# Fitting a helical minibinder to an acidic ferredoxin surface

A surface that mixes carboxylates with hydrophobic side chains poses an awkward problem. A binder has to cover the greasy parts without stripping water from the charges and leaving them unpaired. The site studied here, on the 3-phenylpropionate/cinnamic acid dioxygenase ferredoxin subunit from Planctomycetota, had just this mixture, with valine and isoleucine among glutamates and aspartates on its strands and loops.

Target sequence: MGNKIRIADLTAVPEGQAAEFVAEDRIIALFHVDGTYYAMDGVCPHAGGPLGEGTLTGNVVTCPWHGWQFDVTTGQHCLNERLCHPTYPVSVEEDGIYIELPES

Starting minibinder, 90 residues: SLSIKEIIKIFKKLIKLAKEGDPGLFDILKIEYTKIIKKLEKEIEKFQKENDGDVEENEELKRLKYKRALYGRLLRKAKREKRKYEKENQ

Modelled complex:
């Protein structure tokens, strides 16, 4: 059971880009890939770098601090498949972009 | 100590108050968050030294790193909000 919240305007994250948002209980990185939005926890598990400020190439975000790379569709680290970073369902409505966060 | 949710809620409230007429709160946030970040960095360093080796799965260390990262991002946001406020009100 999740808590659905509105995190962004429809135009806030252009195609091929990432952006950072602060939600109720966490930092969120939102990614726009081929017309679909994906959301991950915005705090890189290595040293806390800002994934929402990372470079997006296809489905892969590169953290700007130390270059760790994650598949934004799964949260999986590209070199260490056992390291899976949290992701959140995204829904697009006429008034904005929404994500579903776990209840605290 | 404060939960992540409480930290974010307090930050948003303080920024609102700063903009509504107490802009000195921007500087107070900077000072207090800098102190908190330094304290968290020391706690993280101590934890890593005491757990020499693989600590990536340690939940307390993950929590400390997340809080440090959160305060860092909120501090940067407060600085940006202060610059916007000063530009709009000079």
């Amino acid at each position: 059971m999740g808590n659905k919240i509105r995190i962004a305007d429809l135009t806030a994250v252009p195609e091929g880009q990432a952006a950072e948002f602060v939600a109720e209980d966490r930092i969120i990185a939102l990614f726009h890939v081929d017309g679909t939005y994906y959301a991950m926890d915005g705090v890189c598990p290595h040293a806390g770098g800002p994934l929402g400020e990372g470079t997006l190439t296809g489905n892969v975000v590169t953290c700007p601090w130390h270059g760790w790379q994650f598949d934004v569709t799964t949260g999986q680290h590209c070199l260490n498949e056992r390291l899976c970073h949290p992701t959140y369902p995204v829904s697009v409505e006429e008034d904005g972009i929404y994500i579903e966060l776990p209840e605290s | 100590s404060l939960s992540i949710k409480e930290i974010i809620k307090i930050f948003k409230k303080l920024i609102k108050l700063a903009k509504e007429g107490d802009p000195g709160l921007f500087d107070i946030l900077k000072i207090e968050y800098t102190k908190i970040i330094k304290k968290l960095e020391k706690e993280i360093e101590k934890f890593q030294k005491e757990n020499d080796g693989d600590v990536e799965e340690n939940e307390e260390l993950k929590r400390l790193k997340y809080k440090r990262a959160l305060y860092g991002r909120l501090l940067r946001k407060a600085k940006r909000e202060k610059r916007k406020y000063e530009k709009e009100n000079q």

All structures and binding outcomes below are computational predictions, and none was measured. Each mutant was made from the current lead, meaning the best binder design up to that point.

## 1. Leu61 to Tyr

Replacing Leu61 with Tyr, in the binder's third helix, left the modelled interaction about the same. Neither side chain made a lasting contact with the target. Binder Lys65 gained a hydrogen bond to the backbone of target His46, to no evident benefit, and the starting design remained the current lead.

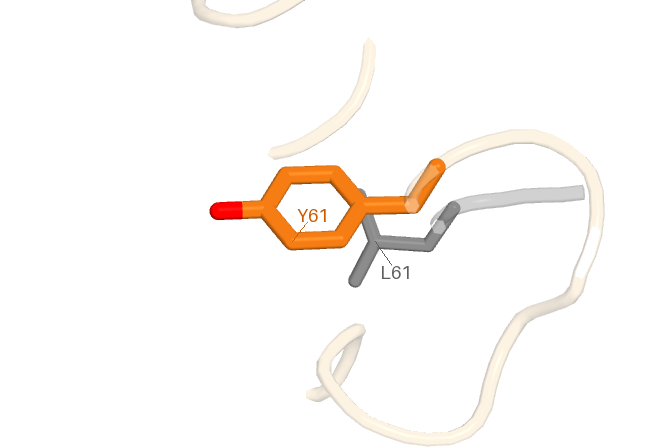
Leu61 to Tyr, with the old side chain gray and the new one orange; target residues, blue in other close-ups, are too distant to appear. Only one of the repeated predictions is pictured each time, with dashes for its possible hydrogen bonds; the discussion ignores those that don't recur across predictions.

## 2. Lys5 to Asn and Lys12 to Asn

Two first-helix replacements, Lys5 to Asn and Lys12 to Asn, weakened the modelled interaction. Lys5 had rested against target Asp25, while Lys12 had only grazed target Val22. The mutant could not be placed reliably, so its contacts were unknown. Losing positive charge near an acidic loop may have hurt, but neither replacement was tested alone, and both were dropped.

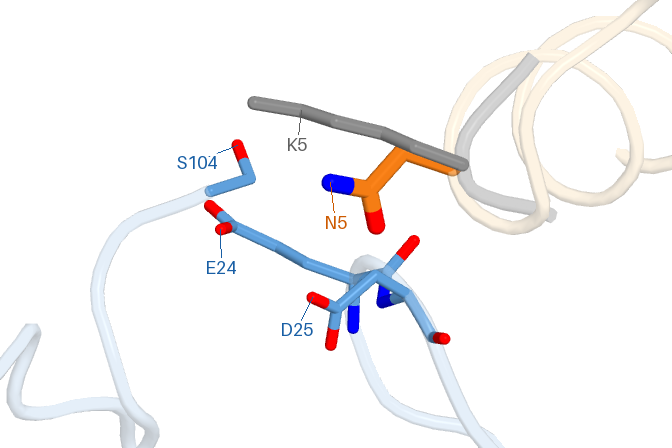
Lys5 to Asn, overlaid on the earlier design's pose, with target Glu24, Asp25 and Ser104.

## 3. Ile4 to Lys and Tyr66 to Phe

With Ile4 to Lys and Tyr66 to Phe, the modelled interaction got weaker, and the current lead stood. In the first helix, Ile4 had leaned on target Asp25. In the third, Tyr66 had nestled against target Arg26, Asp41 and Val43, hydrogen bonding to Asp41 and the Ile27 backbone. Phenylalanine lacks the hydroxyl for those bonds, but with two replacements and no trustworthy pose, that explanation remained tentative.

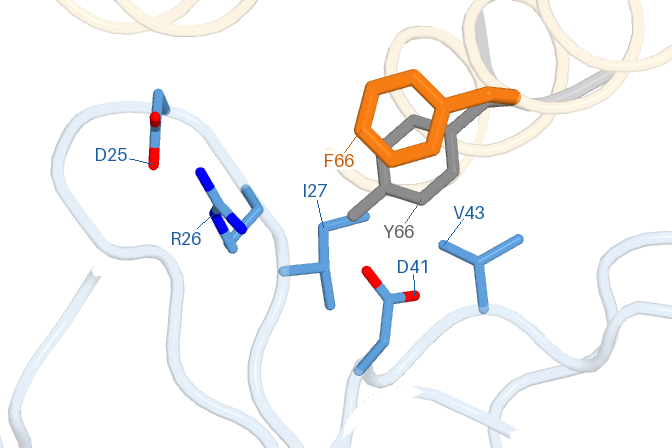
Tyr66 to Phe, overlaid on the earlier design's pose, with target Arg26, Ile27, Asp41 and Val43.

## 4. Arg73 to Tyr

Changing Arg73 to Tyr in the third helix made the modelled interaction much stronger. Arginine had formed a salt bridge with target Glu20, touched Ile27 and Pro50, and hydrogen bonded to the backbone of Gly48 and Gly49. Tyrosine lay instead along target Glu20, Phe21 and Val22.

The binder also shifted. Its Lys65 reached target His46 and Ala47, and its Tyr66 settled against target Ile27, while its Ile8 left target Asp25 and its Arg76 lost a salt bridge to target Glu53. An uncharged residue may have suited this partly hydrophobic strand better, since a salt bridge does not always repay the cost of drawing charges out of water. This mutant became the current lead.

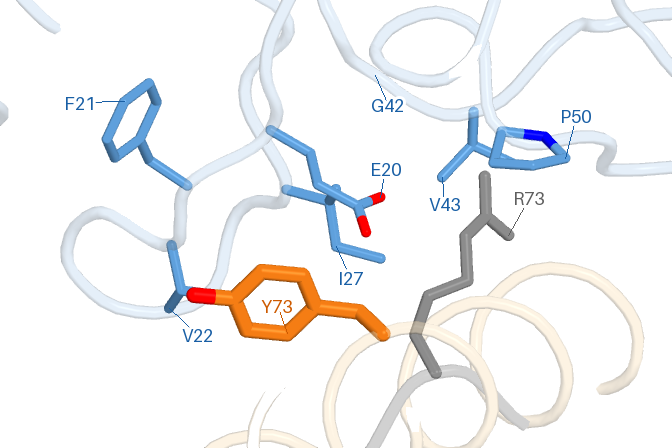
Arg73 to Tyr, with target residues including Glu20, Phe21, Val22, Ile27 and Pro50.

## 5. Tyr73 to Val

Taking Tyr73 to Val strengthened the modelled interaction, and valine was carried forward. It kept the contact with target Glu20 and traded Phe21 and Val22 for Ile27. A compact, branched hydrocarbon plausibly fitted more snugly beside that isoleucine. The gain came despite lost hydrogen bonds from binder Lys65 to the target's His46 backbone and from binder Tyr66 to target Asp41.

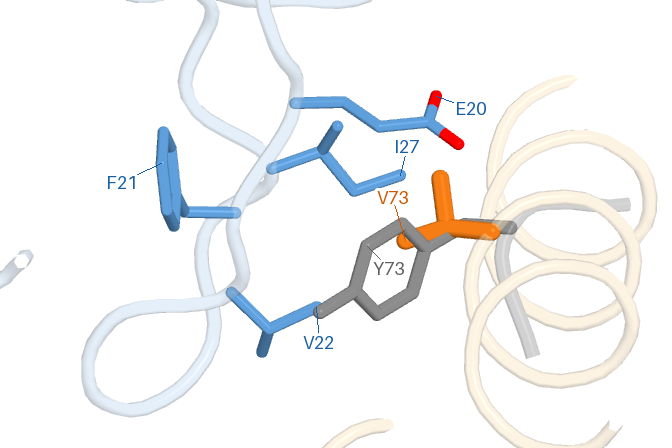
Tyr73 to Val, beside target Glu20, Phe21, Val22 and Ile27.

## 6. Lys65 to Ile

Lys65 to Ile, also in the third helix, gave a stronger modelled interaction and became part of the current lead. Lysine had skimmed target His46 and Ala47, and isoleucine made similarly faint contact with target Val43, Ala47 and Gly48. A nonpolar side chain may have matched these uncharged loop residues better, though such light contacts explained little.

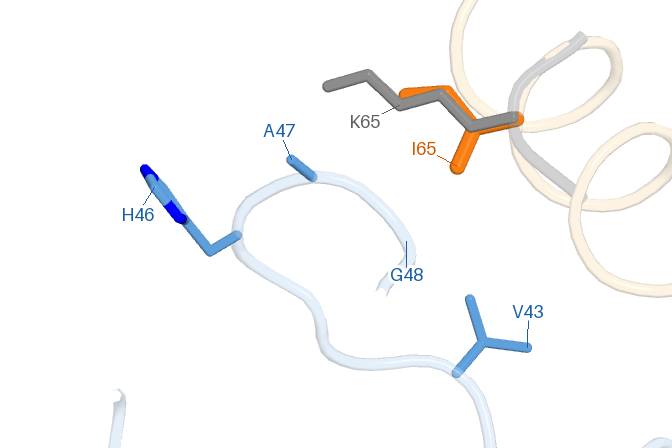
Lys65 to Ile, facing target Val43, His46, Ala47 and Gly48.

## 7. Val73 to Lys

When Val73 was changed to Lys, the modelled interaction weakened sharply, so valine stayed. Lysine stretched along target Glu20, Phe21 and Val22, and both it and binder Leu70 lacked the earlier contact with target Ile27. Binder Tyr66 gained contacts with target Arg26 and Asp41, without making up the difference. As with arginine, the likely inference was that a long, charged side chain fitted poorly here, even beside a glutamate.

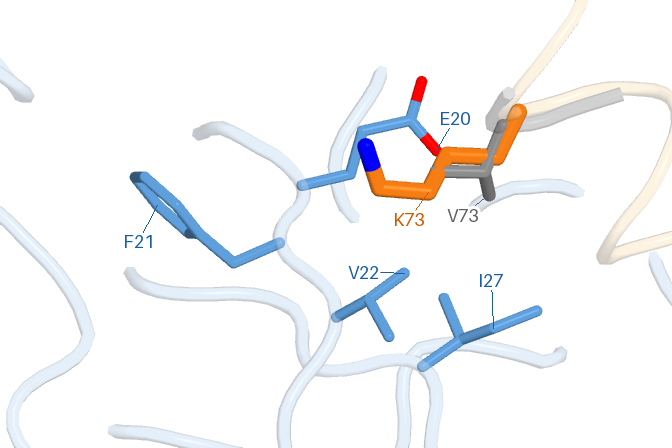
Val73 to Lys, with target Glu20, Phe21, Val22 and Ile27.

## 8. Ile4 to Leu and Val73 to Pro

Pairing Ile4 to Leu with Val73 to Pro made the modelled interaction much weaker, and neither was kept. Leucine only brushed target Glu24 and Asp25, where isoleucine had sat against Asp25. Proline retained valine's partners, but binder Lys5, Arg68 and Arg76 lost contact with target Asp25, Trp65 and Pro50, respectively. Proline lacks the backbone hydrogen that a helix needs and may have distorted this one, although its effect could not be separated from leucine's.

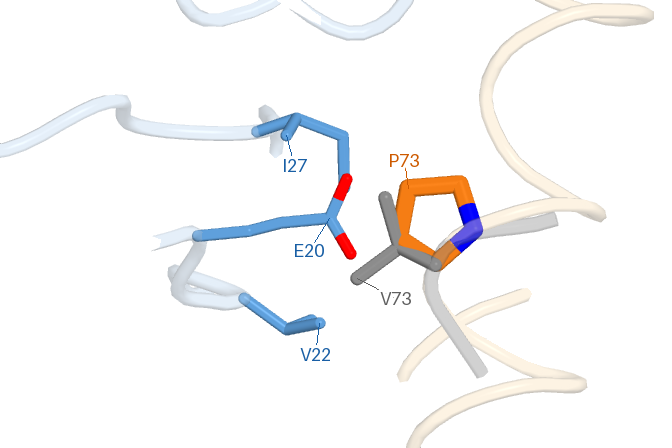
Val73 to Pro, near target Glu20, Val22 and Ile27.

## 9. Ile8 to Asn and Leu74 to Phe

Ile8 to Asn in the first helix and Leu74 to Phe in the third together strengthened the modelled interaction. Locally, little changed: position 8 still lay against target Val22, and position 74 still scarcely reached it.

The contacts changed instead at the acidic loop. The backbone of binder Ile4 gained a hydrogen bond to target Asp25, and binder Lys5 moved its side-chain contact from target Asp25 to Glu24, forming a salt bridge. Better seating of the first helix probably helped, though neither replacement could be credited alone. Both entered the current lead.

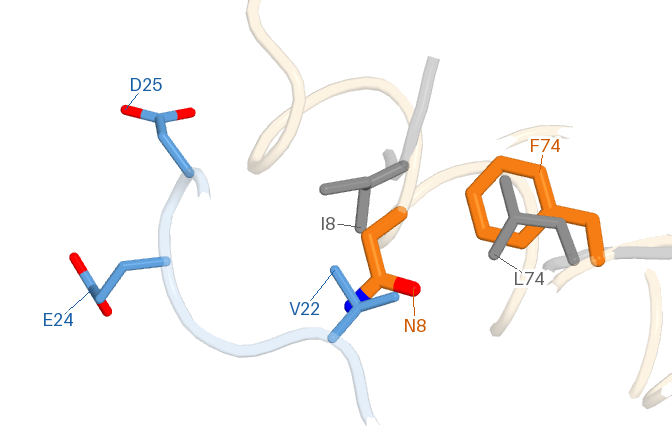
Ile8 to Asn and Leu74 to Phe, with target Val22, Glu24 and Asp25.

## 10. Arg80 to Thr

Arg80 to Thr made no appreciable difference to the modelled interaction and was not adopted. Arginine, farther along the third helix, had formed a salt bridge with target Glu53, whereas threonine found no steady partner. That ion pair may have been worth little, as is common where water competes for the charges.

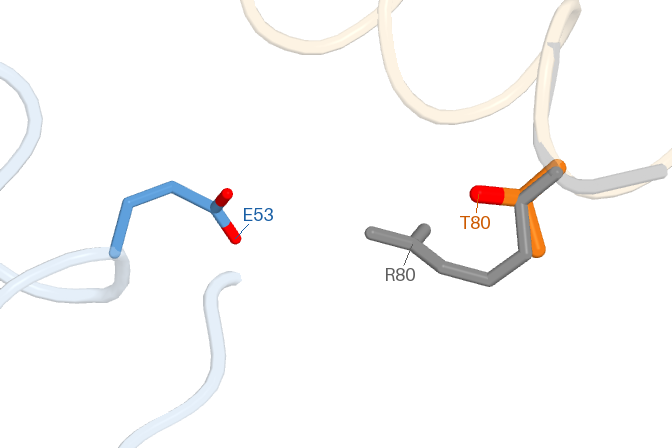
Arg80 to Thr, with target Glu53.

## 11. Asn8 to Phe

After Asn8 was changed to Phe, the modelled interaction was far weaker. Phenylalanine still met target Val22, and binder Phe74 now pressed against it too. However, the backbones of binder Ile4 and Lys5 lost their hydrogen bonds to target Asp25, and the salt bridge to target Glu24 disappeared. The bulky ring may have levered the helix away from the loop. Asparagine stayed.

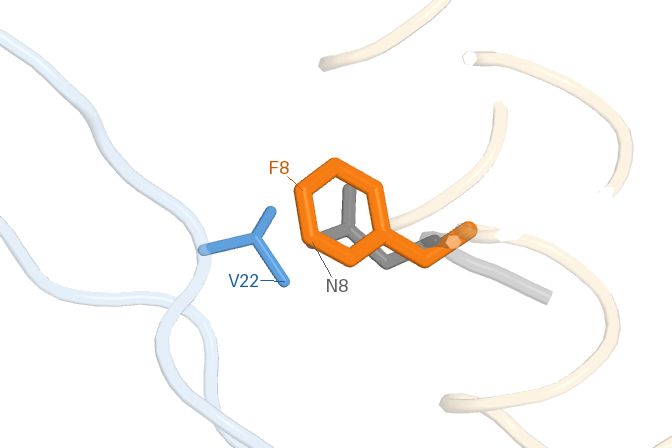
Asn8 to Phe, beside target Val22.

## 12. Asn8 to Met

Asn8 to Met greatly weakened the modelled interaction, leaving the current lead in place. Methionine touched target Glu24 as well as Val22, and binder Phe74 again closed on that valine. Yet binder Ile4 lost its backbone bond to target Asp25, and binder Lys5 lost its salt bridge to target Glu24. Even a flexible hydrophobic side chain apparently disturbed this polar arrangement.

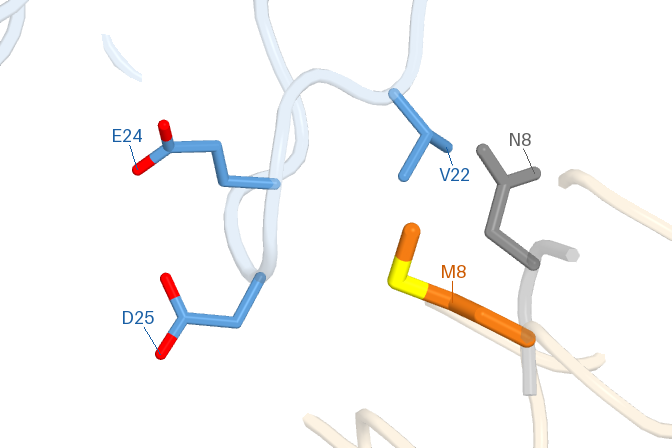
Asn8 to Met, with target Val22, Glu24 and Asp25.

## 13. Asn8 to Leu and Ile65 to Val

Combining Asn8 to Leu with Ile65 to Val produced a much weaker modelled interaction, and both were discarded. Leucine kept the contact with target Val22, while the shorter valine lost isoleucine's faint reach to target Val43. The hydrogen bonds to target Asp25 and the salt bridge to Glu24 vanished again. That pattern pointed toward position 8, without excluding a cost at 65.

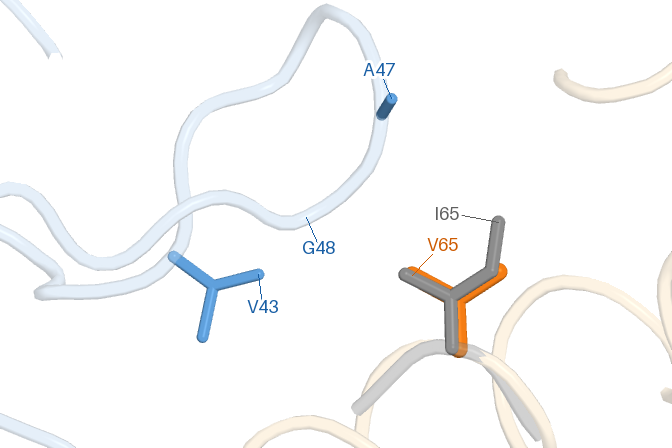
Ile65 to Val, facing target Val43, Ala47 and Gly48.

## 14. Leu17 to Arg and Leu70 to Phe

The mutant carrying Leu17 to Arg and Leu70 to Phe had a far weaker modelled interaction and was set aside. Position 17, in the first helix, had no stable target contact either way. In the third helix, Leu70 had covered target Val22 and Ile27, and phenylalanine spread onto Asp25 and Arg26 too. Meanwhile, binder Ile4 lost its hydrogen bond to target Asp25 and binder Lys5 its salt bridge to target Glu24, suggesting crowding at the loop.

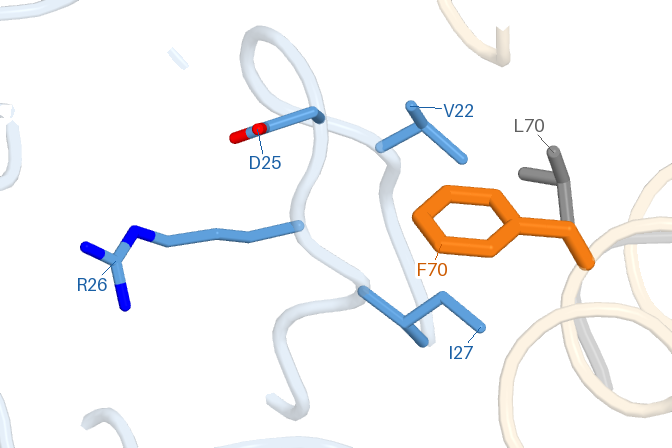
Leu70 to Phe in the double mutant, with target Val22, Asp25, Arg26 and Ile27.

## 15. Lys77 to Arg

With Lys77 changed to Arg in the third helix, the modelled interaction held roughly steady, and lysine was retained. Lysine had hydrogen bonded to the backbone of target Glu20, a residue that arginine only grazed. Either the bond mattered little or the conserved charge was enough.

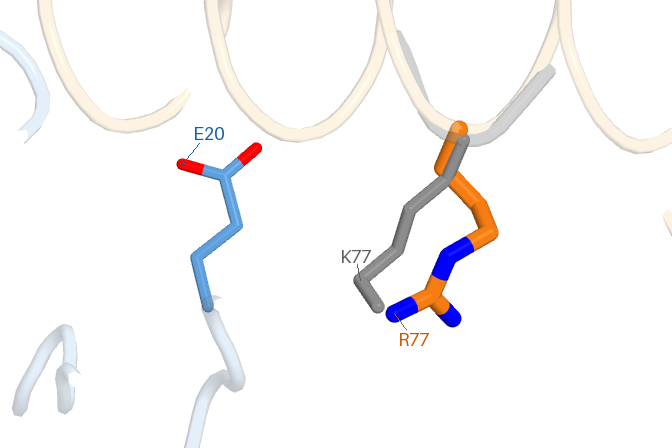
Lys77 to Arg, near target Glu20.

## 16. Leu70 to Phe

On its own, Leu70 to Phe made the modelled interaction much weaker, so no replacement at position 17 was needed for a large loss. The ring again added target Asp25 and Arg26 to leucine's contacts, while the first helix lost its backbone bonds to target Asp25 and its salt bridge to Glu24. Broader contact seemed to come at the expense of more valuable polar bonds, and leucine stayed.

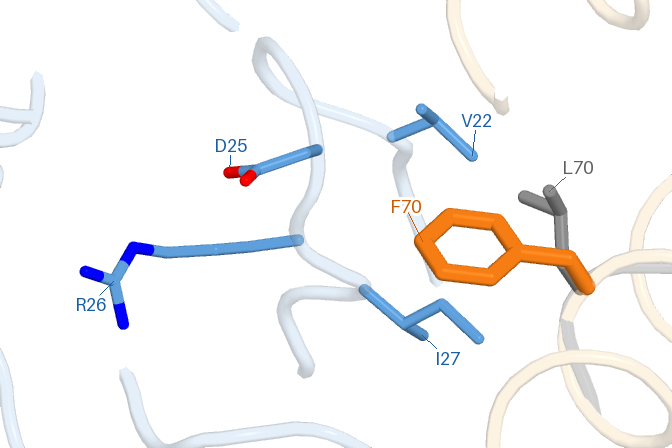
Leu70 to Phe alone, with target Val22, Asp25, Arg26 and Ile27.

## 17. Lys77 to Gln

Lys77 to Gln left the modelled interaction essentially unchanged and was not carried forward. Glutamine gave up the bond to the target's Glu20 backbone and made no persistent contact of its own. Because it is also neutral, neither that bond nor the charge appeared important.

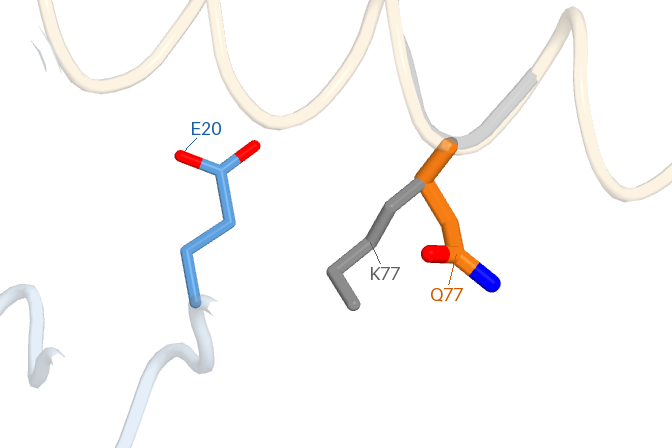
Lys77 to Gln, with target Glu20.

## 18. Ile4 to Phe and Phe74 to Leu

Together, Ile4 to Phe and Phe74 to Leu weakened the modelled interaction, and neither was kept. Phe4 sprawled across target Val22 and Glu24 through Ile27 but lacked isoleucine's backbone bond to Asp25. Position 74 remained at the fringe of target Val22. Binder Lys5 and Lys77 lost hydrogen bonds to target Asp25 and Glu20, respectively, and binder Leu70 left target Ile27. Crowding by the new ring was plausible, but the two replacements were not separated.

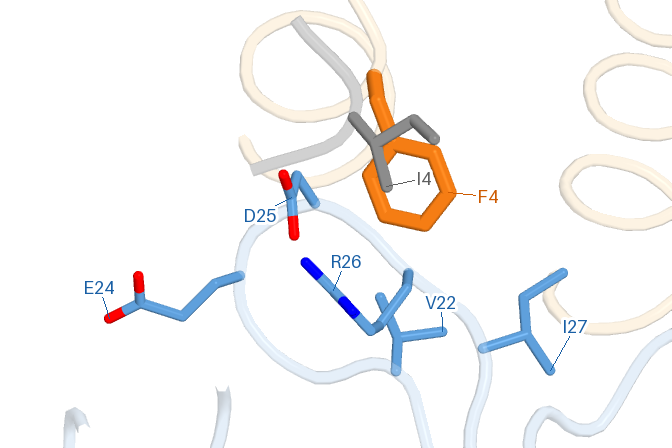
Ile4 to Phe, with target Val22, Glu24, Asp25, Arg26 and Ile27.

## What this target wants from a binder

The best design overall was mutant 9, with a modelled interaction far stronger than the starting design's. It carried Ile8 to Asn, Lys65 to Ile, Arg73 to Val and Leu74 to Phe, and its interface was predicted with confidence.

Final sequence: SLSIKEINKIFKKLIKLAKEGDPGLFDILKIEYTKIIKKLEKEIEKFQKENDGDVEENEELKRLIYKRALYGVFLRKAKREKRKYEKENQ

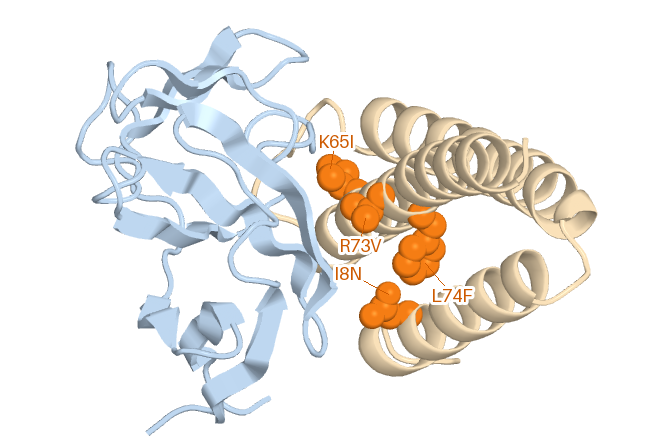
The final complex, with the target pale blue, the binder pale orange and side chains that differ from the start shown as orange spheres.

The predictions favor a binder that engages two neighboring regions. Along the third helix, they favor modest nonpolar side chains: valine at 73 against target Glu20 and Ile27, leucine at 70 over target Val22 and Ile27, and isoleucine at 65 near target Val43. Binder Tyr66 adds hydrogen bonds to target Asp41 and the Ile27 backbone, though it was never tested alone.

In the first helix, they favor an arrangement in which the backbones of binder Ile4 and Lys5 bond to target Asp25 while that lysine pairs with target Glu24. Small, polar asparagine at binder position 8 appears to suit this arrangement.

They argue against large hydrophobic residues at binder position 8, phenylalanine at 70, and positive charge or possibly proline at 73, while the contacts at 77 and 80 each appear dispensable. Above all, they discourage extra bulk that gains contact at the cost of the bonds to the acidic loop.